Mutating a minibinder against the Vsr endonuclease

The target is the DNA mismatch endonuclease Vsr from Actinomycetes.

Target sequence: MLGNRNRDTAPELLLRSLVHAAGLRYRVAAKPLPKMRRTADMVFRPVKVAVFIDGCFWHGCPEHFVMPKTNRPYWEDKIGRNVQRDRDTDDRLSEAGWLVLRFWEHLDPEACARTVVDAVTARRQEAAALKRQGRPTLPPGGEGRGAAVS

Starting binder sequence: GLSVREQILDVIEQLEKATSDEEAAALIRRIAELGPGAARQMRELVYALDDDEEARRLRAWIDAELSQ

Co-folded model of the target and the binder:
Amino acid sequence: MLGNRNRDTAPELLLRSLVHAAGLRYRVAAKPLPKMRRTADMVFRPVKVAVFIDGCFWHGCPEHFVMPKTNRPYWEDKIGRNVQRDRDTDDRLSEAGWLVLRFWEHLDPEACARTVVDAVTARRQEAAALKRQGRPTLPPGGEGRGAAVS
Amino acid sequence: GLSVREQILDVIEQLEKATSDEEAAALIRRIAELGPGAARQMRELVYALDDDEEARRLRAWIDAELSQ
Repeated sequence: MLGNRNRDTAPELLLRSLVHAAGLRYRVAAKPLPKMRRTADMVFRPVKVAVFIDGCFWHGCPEHFVMPKTNRPYWEDKIGRNVQRDRDTDDRLSEAGWLVLRFWEHLDPEACARTVVDAVTARRQEAAALKRQGRPTLPPGGEGRGAAVS
Repeated sequence: GLSVREQILDVIEQLEKATSDEEAAALIRRIAELGPGAARQMRELVYALDDDEEARRLRAWIDAELSQ
């Protein structure tokens, strides 16, 4: 038997499989915003939901991260930049009307999948309700392309 | 002495600076010589990186040396 890491059981793959089995469609490893260099692990573009799965060491998990004892300035800078990038990404997405779901890799994939399915379903229901109510458009002449929907 | 985890992290730092396949292979073999548990730990850490060009390069080096 090969002792290699089994990609078929990796938490990310299981999470995606569970969400797919729930009947949801999404893009994998896609950019939520065109100008953003960062990709999300899953993107639900019609309802603006982005899912990130963060490695515990690389993103500074409060339960599992331990600062290396040697070469501390290098590791402080490396991990610190990753954490700051996460915050910047979340802020930019939120400002653009996206819901960001960020999970630690150590979390139970079934629980994460339930969270994703619930969030996407709620956003679909919200979008459908807004469409039935009709959203007013800005009057001509004072109008940018700003929709009131975030 | 450094723990196995600390030795792995030291090698990962040096791999990011490596400029040749030969340099990378030598670094990875230092960890593999500590045992299969150490090799597994290094693979797990490198595979947990966010996917970008550097991460793919490190993974390719790991696959070449540890899957043999």

All structures and binding effects described here come from computation, and only experiments could confirm them.

The first mutant, L49M, comes out far behind the starting design in the prediction. Binder Leu49 sits in a loop and rests against target Trp58. Methionine is also hydrophobic, but longer and more flexible, and here no reliable binding arrangement emerges. The starting design remains the incumbent, the best design so far and the parent of each new mutant.

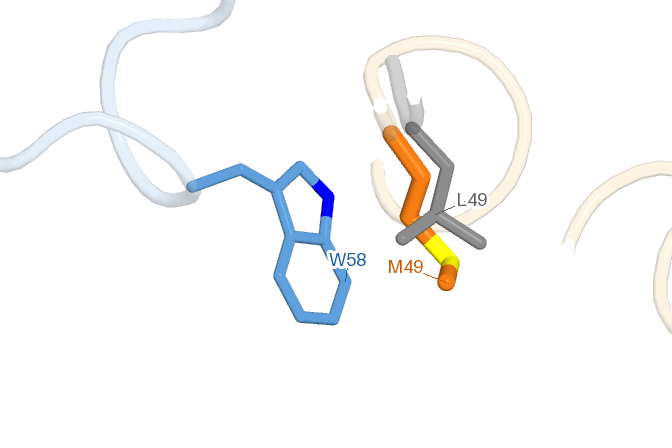
L49M is laid onto the incumbent's pose, with the old side chain in gray, the new one in orange and target Trp58 in blue. Throughout, dashed lines are the polar contacts of just the one model drawn; a bond that most other predictions lack is treated as absent in the text.

For R5K, the predicted effect is strongly negative. Arg5, in the binder's first helix, hydrogen bonds to the backbone of target Val66. Lysine keeps the charge but has less reach and fewer hydrogen bond donors, which may be why this mutant cannot be placed with confidence.

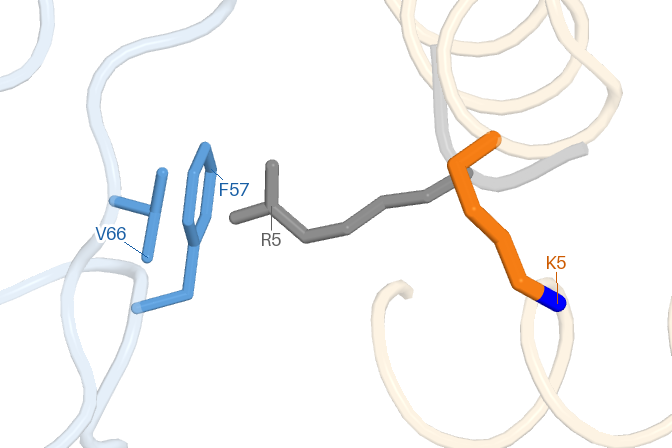
R5K is overlaid on the incumbent's pose beside target Phe57 and Val66.

With L49E, predicted affinity is much lower, and the complex is poorly defined. A carboxylate replaces the leucine that lies against target Trp58, and burying a charge beside that aromatic ring is probably costly.

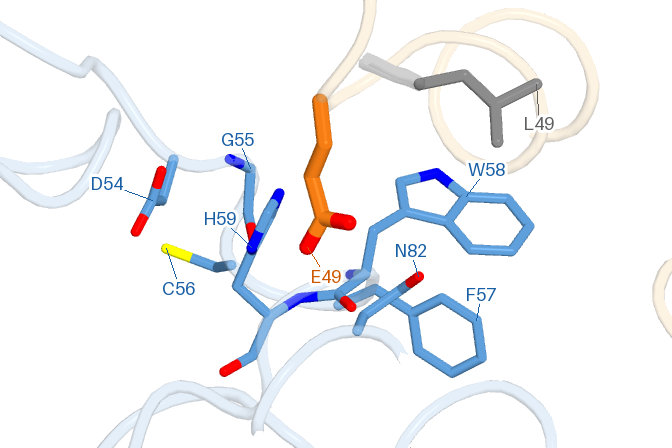
L49E is superimposed on the incumbent's pose near target Phe57, Trp58 and His59.

A18S+R59K falls far behind in the prediction. Neither binder Ala18, in a loop, nor binder Arg59, in the fourth helix, touches the target consistently. The mutant nevertheless lacks a dependable pose, a result the contacts do not explain.

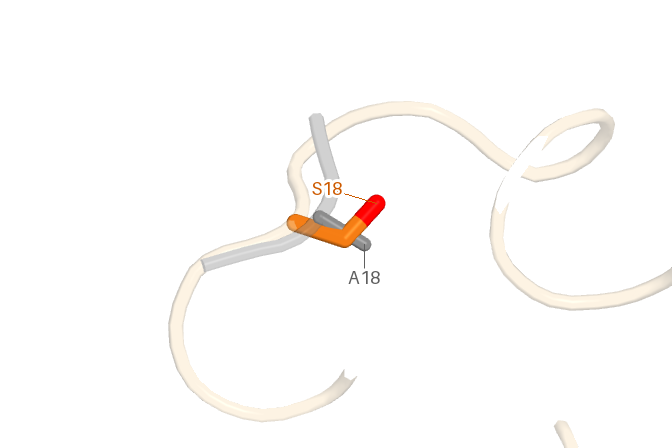
A18S is laid onto the incumbent's pose, with no target residue near enough to draw.

L9E+R43Q has a large negative predicted effect. Leu9, in the binder's first helix, nestles among target Phe57, Pro68 and Trp75, whereas Arg43, in its third helix, makes no lasting contact. Putting a charge into that nonpolar patch is the likelier reason that no clear pose emerges, although the mutations are not tested separately.

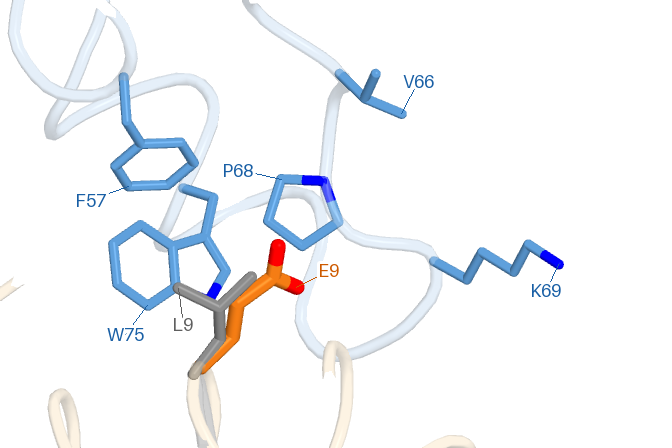
L9E is overlaid on the incumbent's pose among target Phe57, Pro68 and Trp75.

Predicted affinity is far lower for Y47F+D50I. Binder Asp50, a loop residue, forms a salt bridge with target Arg38 and a hydrogen bond with target His59, and an isoleucine side chain can make neither. Tyr47, in the binder's third helix, has no steady partner and loses only its hydroxyl. The pose becomes uncertain, plausibly through loss of the aspartate's bonds, though either mutation could contribute.

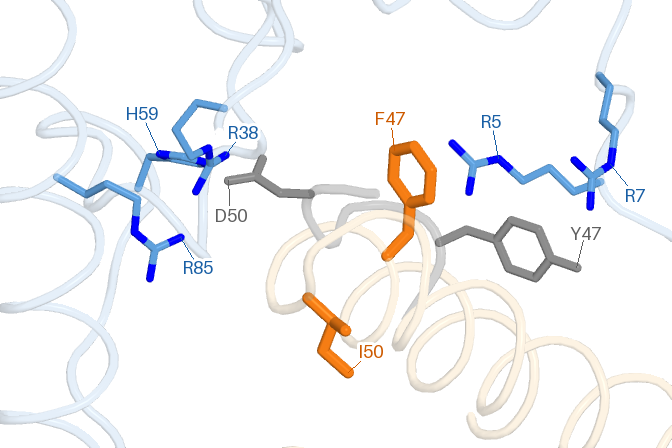
Y47F+D50I is set on the incumbent's pose with target Arg7, Arg38, His59 and Arg85.

Y47E+D50L also lands far behind in the prediction, without a well-defined complex. Leucine resembles aspartate in shape but lacks its charge and its ability to accept hydrogen bonds. A new acid at binder position 47 does not appear to compensate for the one removed from position 50.

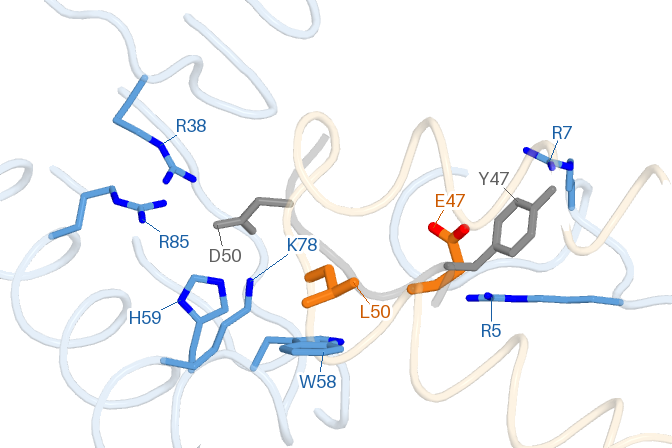
Y47E+D50L is laid onto the incumbent's pose near target Arg7, Arg38, His59 and Arg85.

R5H+E6D comes out ahead in the prediction. In the binder's first helix, His5 gives up the arginine's hydrogen bond and only grazes target Phe57 and Val66. Binder Asp6 no longer rests on target Pro68 as the longer glutamate does, but still lies against target Lys69 and hydrogen bonds to its backbone. The Val66 bond is therefore dispensable here, so its possible loss is an incomplete explanation for R5K. The contacts show no obvious source for the gain, and neither mutation can be credited alone. Both are carried forward in the new incumbent.

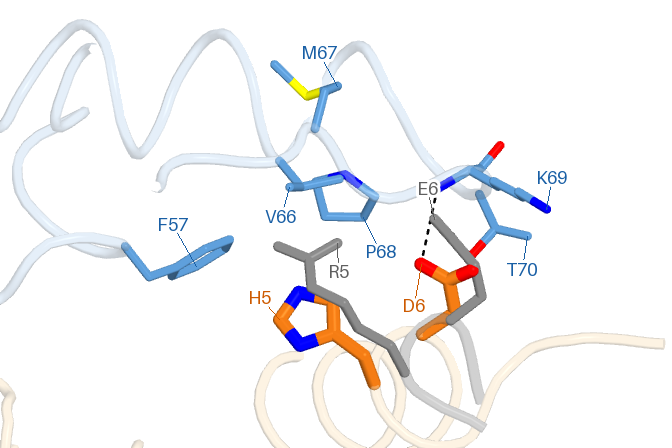
R5H+E6D is shown with target Phe57, Val66, Pro68 and Lys69.

The predicted effect of D50A+D51S is strongly negative. In this incumbent, binder Asp50 forms salt bridges with target Arg38 and Arg85 and hydrogen bonds to His59, although it also lies near the target's acidic Asp54 and Asp86. Its loop neighbor Asp51 only brushes target Ala29 and Thr39. With both binder acids gone, the placement is unreliable, perhaps because the arginines lose their counter-charge.

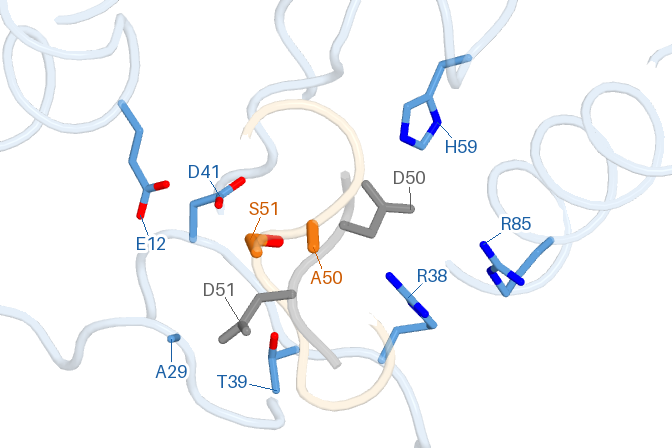
D50A+D51S is overlaid on the incumbent's pose with target Ala29, Arg38, Thr39, His59 and Arg85.

E13V+D50Y gives much lower predicted affinity. Val13, in the binder's first helix, touches target Asn71, Tyr74 and Trp75 but loses the glutamate's hydrogen bond to Asn71. Binder Tyr50 leaves the arginines, instead hydrogen bonding to target Tyr74 and leaning on Lys78. The binder shifts, gaining contacts through its Leu2, Asp10 and Glu16. Meanwhile its Asp6 loses the bond to target Lys69, its Glu16 the salt bridge to target Lys78, and its Leu45 the contact with target Phe57. The new interactions seem a poor exchange for the old.

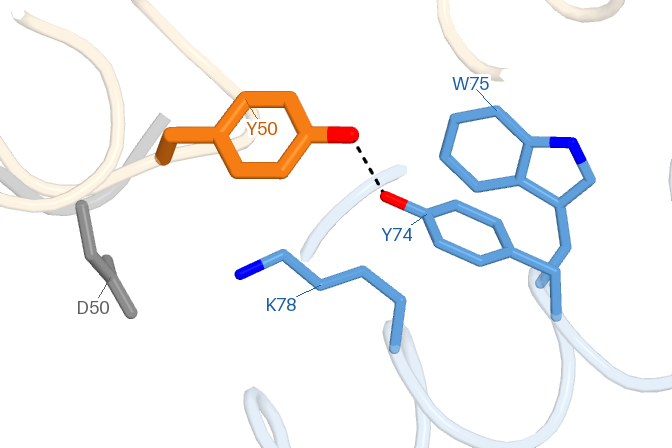
D50Y appears with target Tyr74, Trp75 and Lys78, with the incumbent laid onto the mutant's pose.

E16D+L49V comes out behind in the prediction. Asp16, in the binder's first helix, keeps the hydrogen bond to target Tyr74 but loses the salt bridge to Lys78, presumably for lack of reach. Binder Val49 still meets target Trp58, while binder Asp10 and Ile12 gain contacts with target Asn71 and Trp75, respectively. Either shortened side chain could account for the decline.

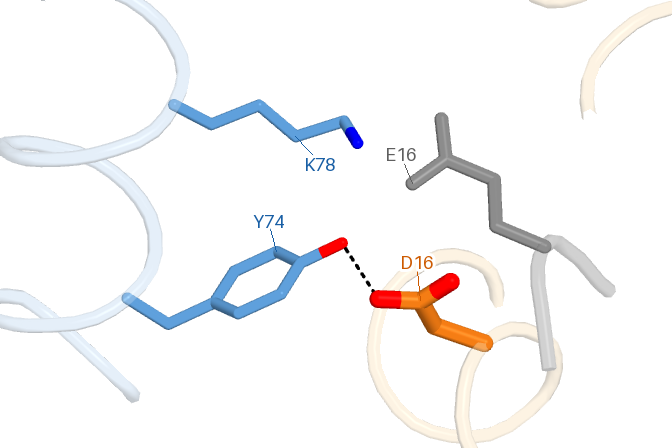
E16D is shown beside target Tyr74 and Lys78.

For L66F, predicted affinity is far lower. This position in the binder's fourth helix has no persistent contact with the target before or after the mutation, so the interface offers no explanation.

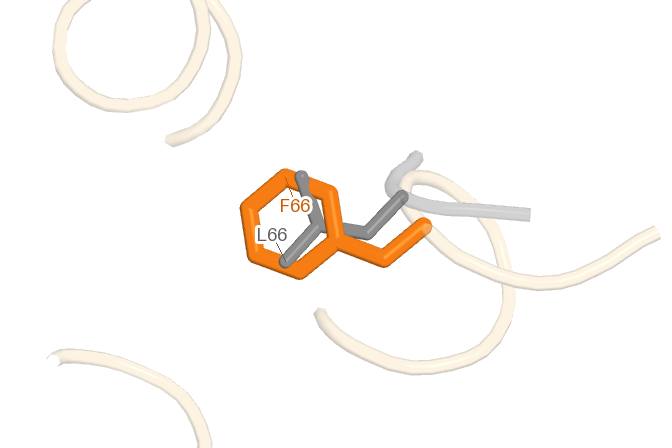
L66F is shown with no target residue close enough to include.

D50A alone has a large negative predicted effect. Alanine touches target His59 but forfeits the hydrogen bond to it and the salt bridges to Arg38 and Arg85. A new salt bridge between binder Glu54 and target Lys78 does not make up the difference. This mutant isolates position 50: removing its carboxylate is damaging even with binder Asp51 intact.

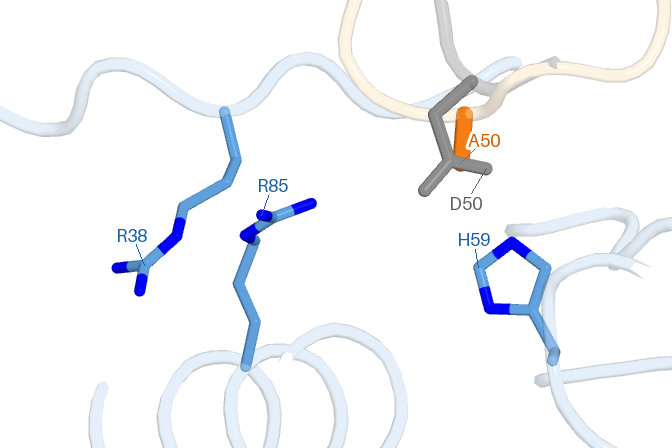
D50A is shown with target Arg38, His59 and Arg85.

D50Q trails the incumbent in the prediction, though by less than D50A. Glutamine hydrogen bonds to target Arg85, but the salt bridges and the His59 bond disappear, and the binder moves. A neutral polar group seems to replace only part of what the charged one supplies.

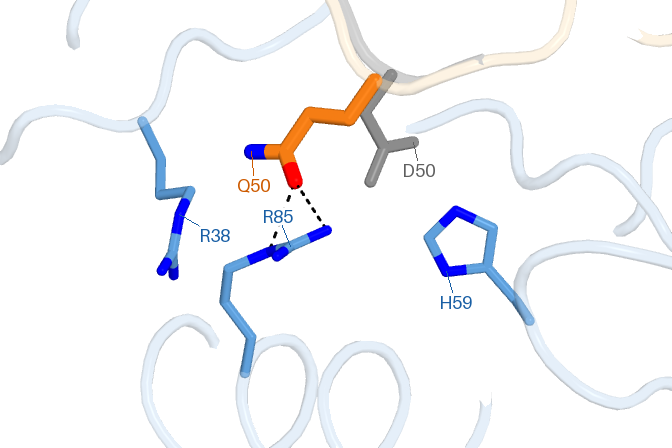
D50Q appears alongside target Arg38, His59 and Arg85.

With A48F, the predicted effect is negative. Ala48, in the binder's third helix, lightly touches target Gly55, Trp58 and Glu105. Phenylalanine makes fuller contact with Gly55 and Glu105, and the binder repositions: its Tyr47 hydrogen bonds to target Glu12, and its Asp50 moves away from target Asp54. These changes look helpful individually, but the ring may fit only by displacing the binder from a better arrangement.

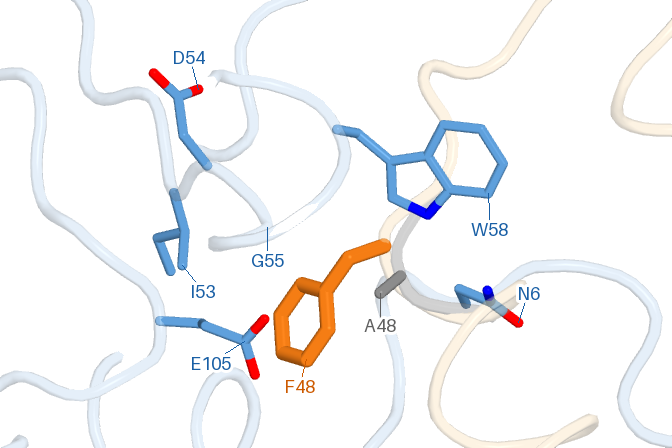
A48F is shown among target Gly55, Trp58 and Glu105.

D50W drops far behind in the prediction and yields no trustworthy pose. A bulky, neutral indole is probably a poor match for target Arg38, His59 and Arg85, which otherwise gather around a small carboxylate.

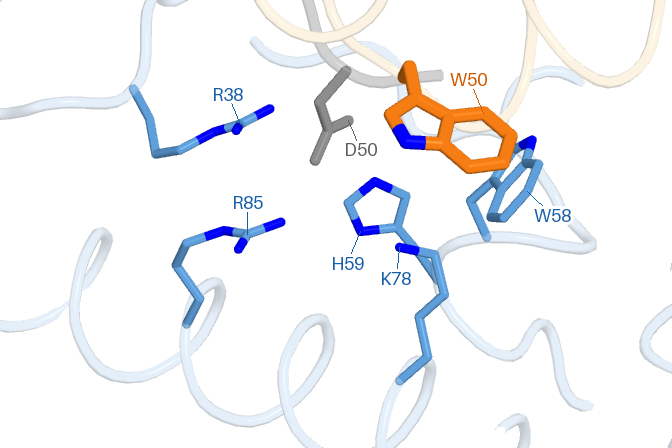
D50W is superimposed on the incumbent's pose near target Arg38, Trp58, His59 and Arg85.

L49M, now made on the incumbent carrying R5H+E6D, gives higher predicted affinity and is kept. Methionine lies against target Trp58 as leucine does, and Glu54, in the binder's fourth helix, gains a salt bridge to target Lys78. The flexible side chain may permit a small adjustment that brings those charges together. The same mutation is strongly unfavorable in the starting design, so its predicted effect depends on the rest of the sequence, for reasons the contacts do not reveal.

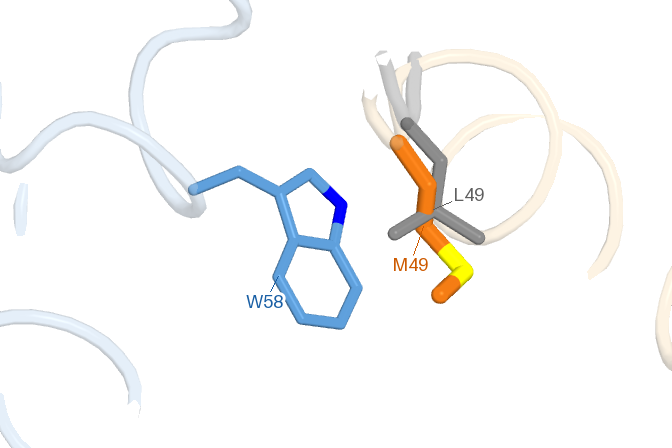
L49M is shown against target Trp58.

The best design overall carries R5H+E6D+L49M. It comes out far ahead of the starting design in the prediction, and its interface is modelled with confidence.

Final binder sequence: GLSVHDQILDVIEQLEKATSDEEAAALIRRIAELGPGAARQMRELVYAMDDDEEARRLRAWIDAELSQ

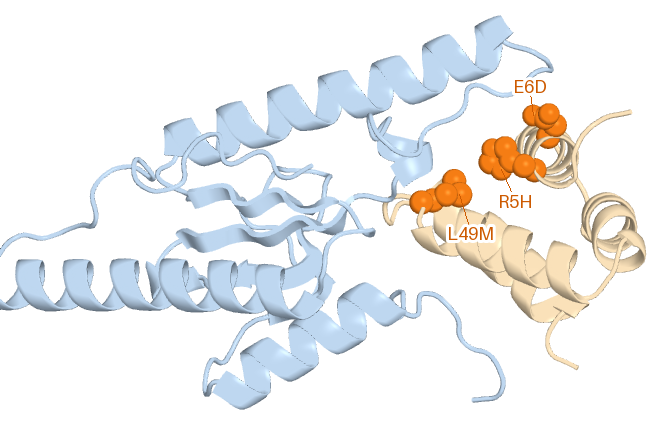
The whole final complex has the target in pale blue and the binder in pale orange, with the side chains changed by R5H+E6D+L49M as orange spheres.

Against this target, the predictions favor hydrophobic side chains facing its aromatic residues: binder Leu9 against target Phe57, Pro68 and Trp75, binder Leu45 against Phe57 and Trp58, and binder Met49 or Leu49, depending on the surrounding sequence, against Trp58. Leu45 also makes a backbone hydrogen bond with Trp58.

Around these they favor acids of suitable length. The clearest case is binder Asp50, which engages target Arg38, Arg85 and His59; every mutant that replaces it falls behind. Binder Glu16 reaches target Tyr74 and Lys78, binder Glu13 bonds to target Asn71, and binder Asp6, introduced with His5, holds the backbone of target Lys69, although these positions are tested only in double mutants. Binder Glu54 adds a salt bridge to target Lys78.

The predictions argue against neutralizing binder position 50, putting an acid at position 49 and probably at position 9, or placing a large ring at position 48. They also counsel care away from the interface, where even modest substitutions can sharply lower predicted affinity.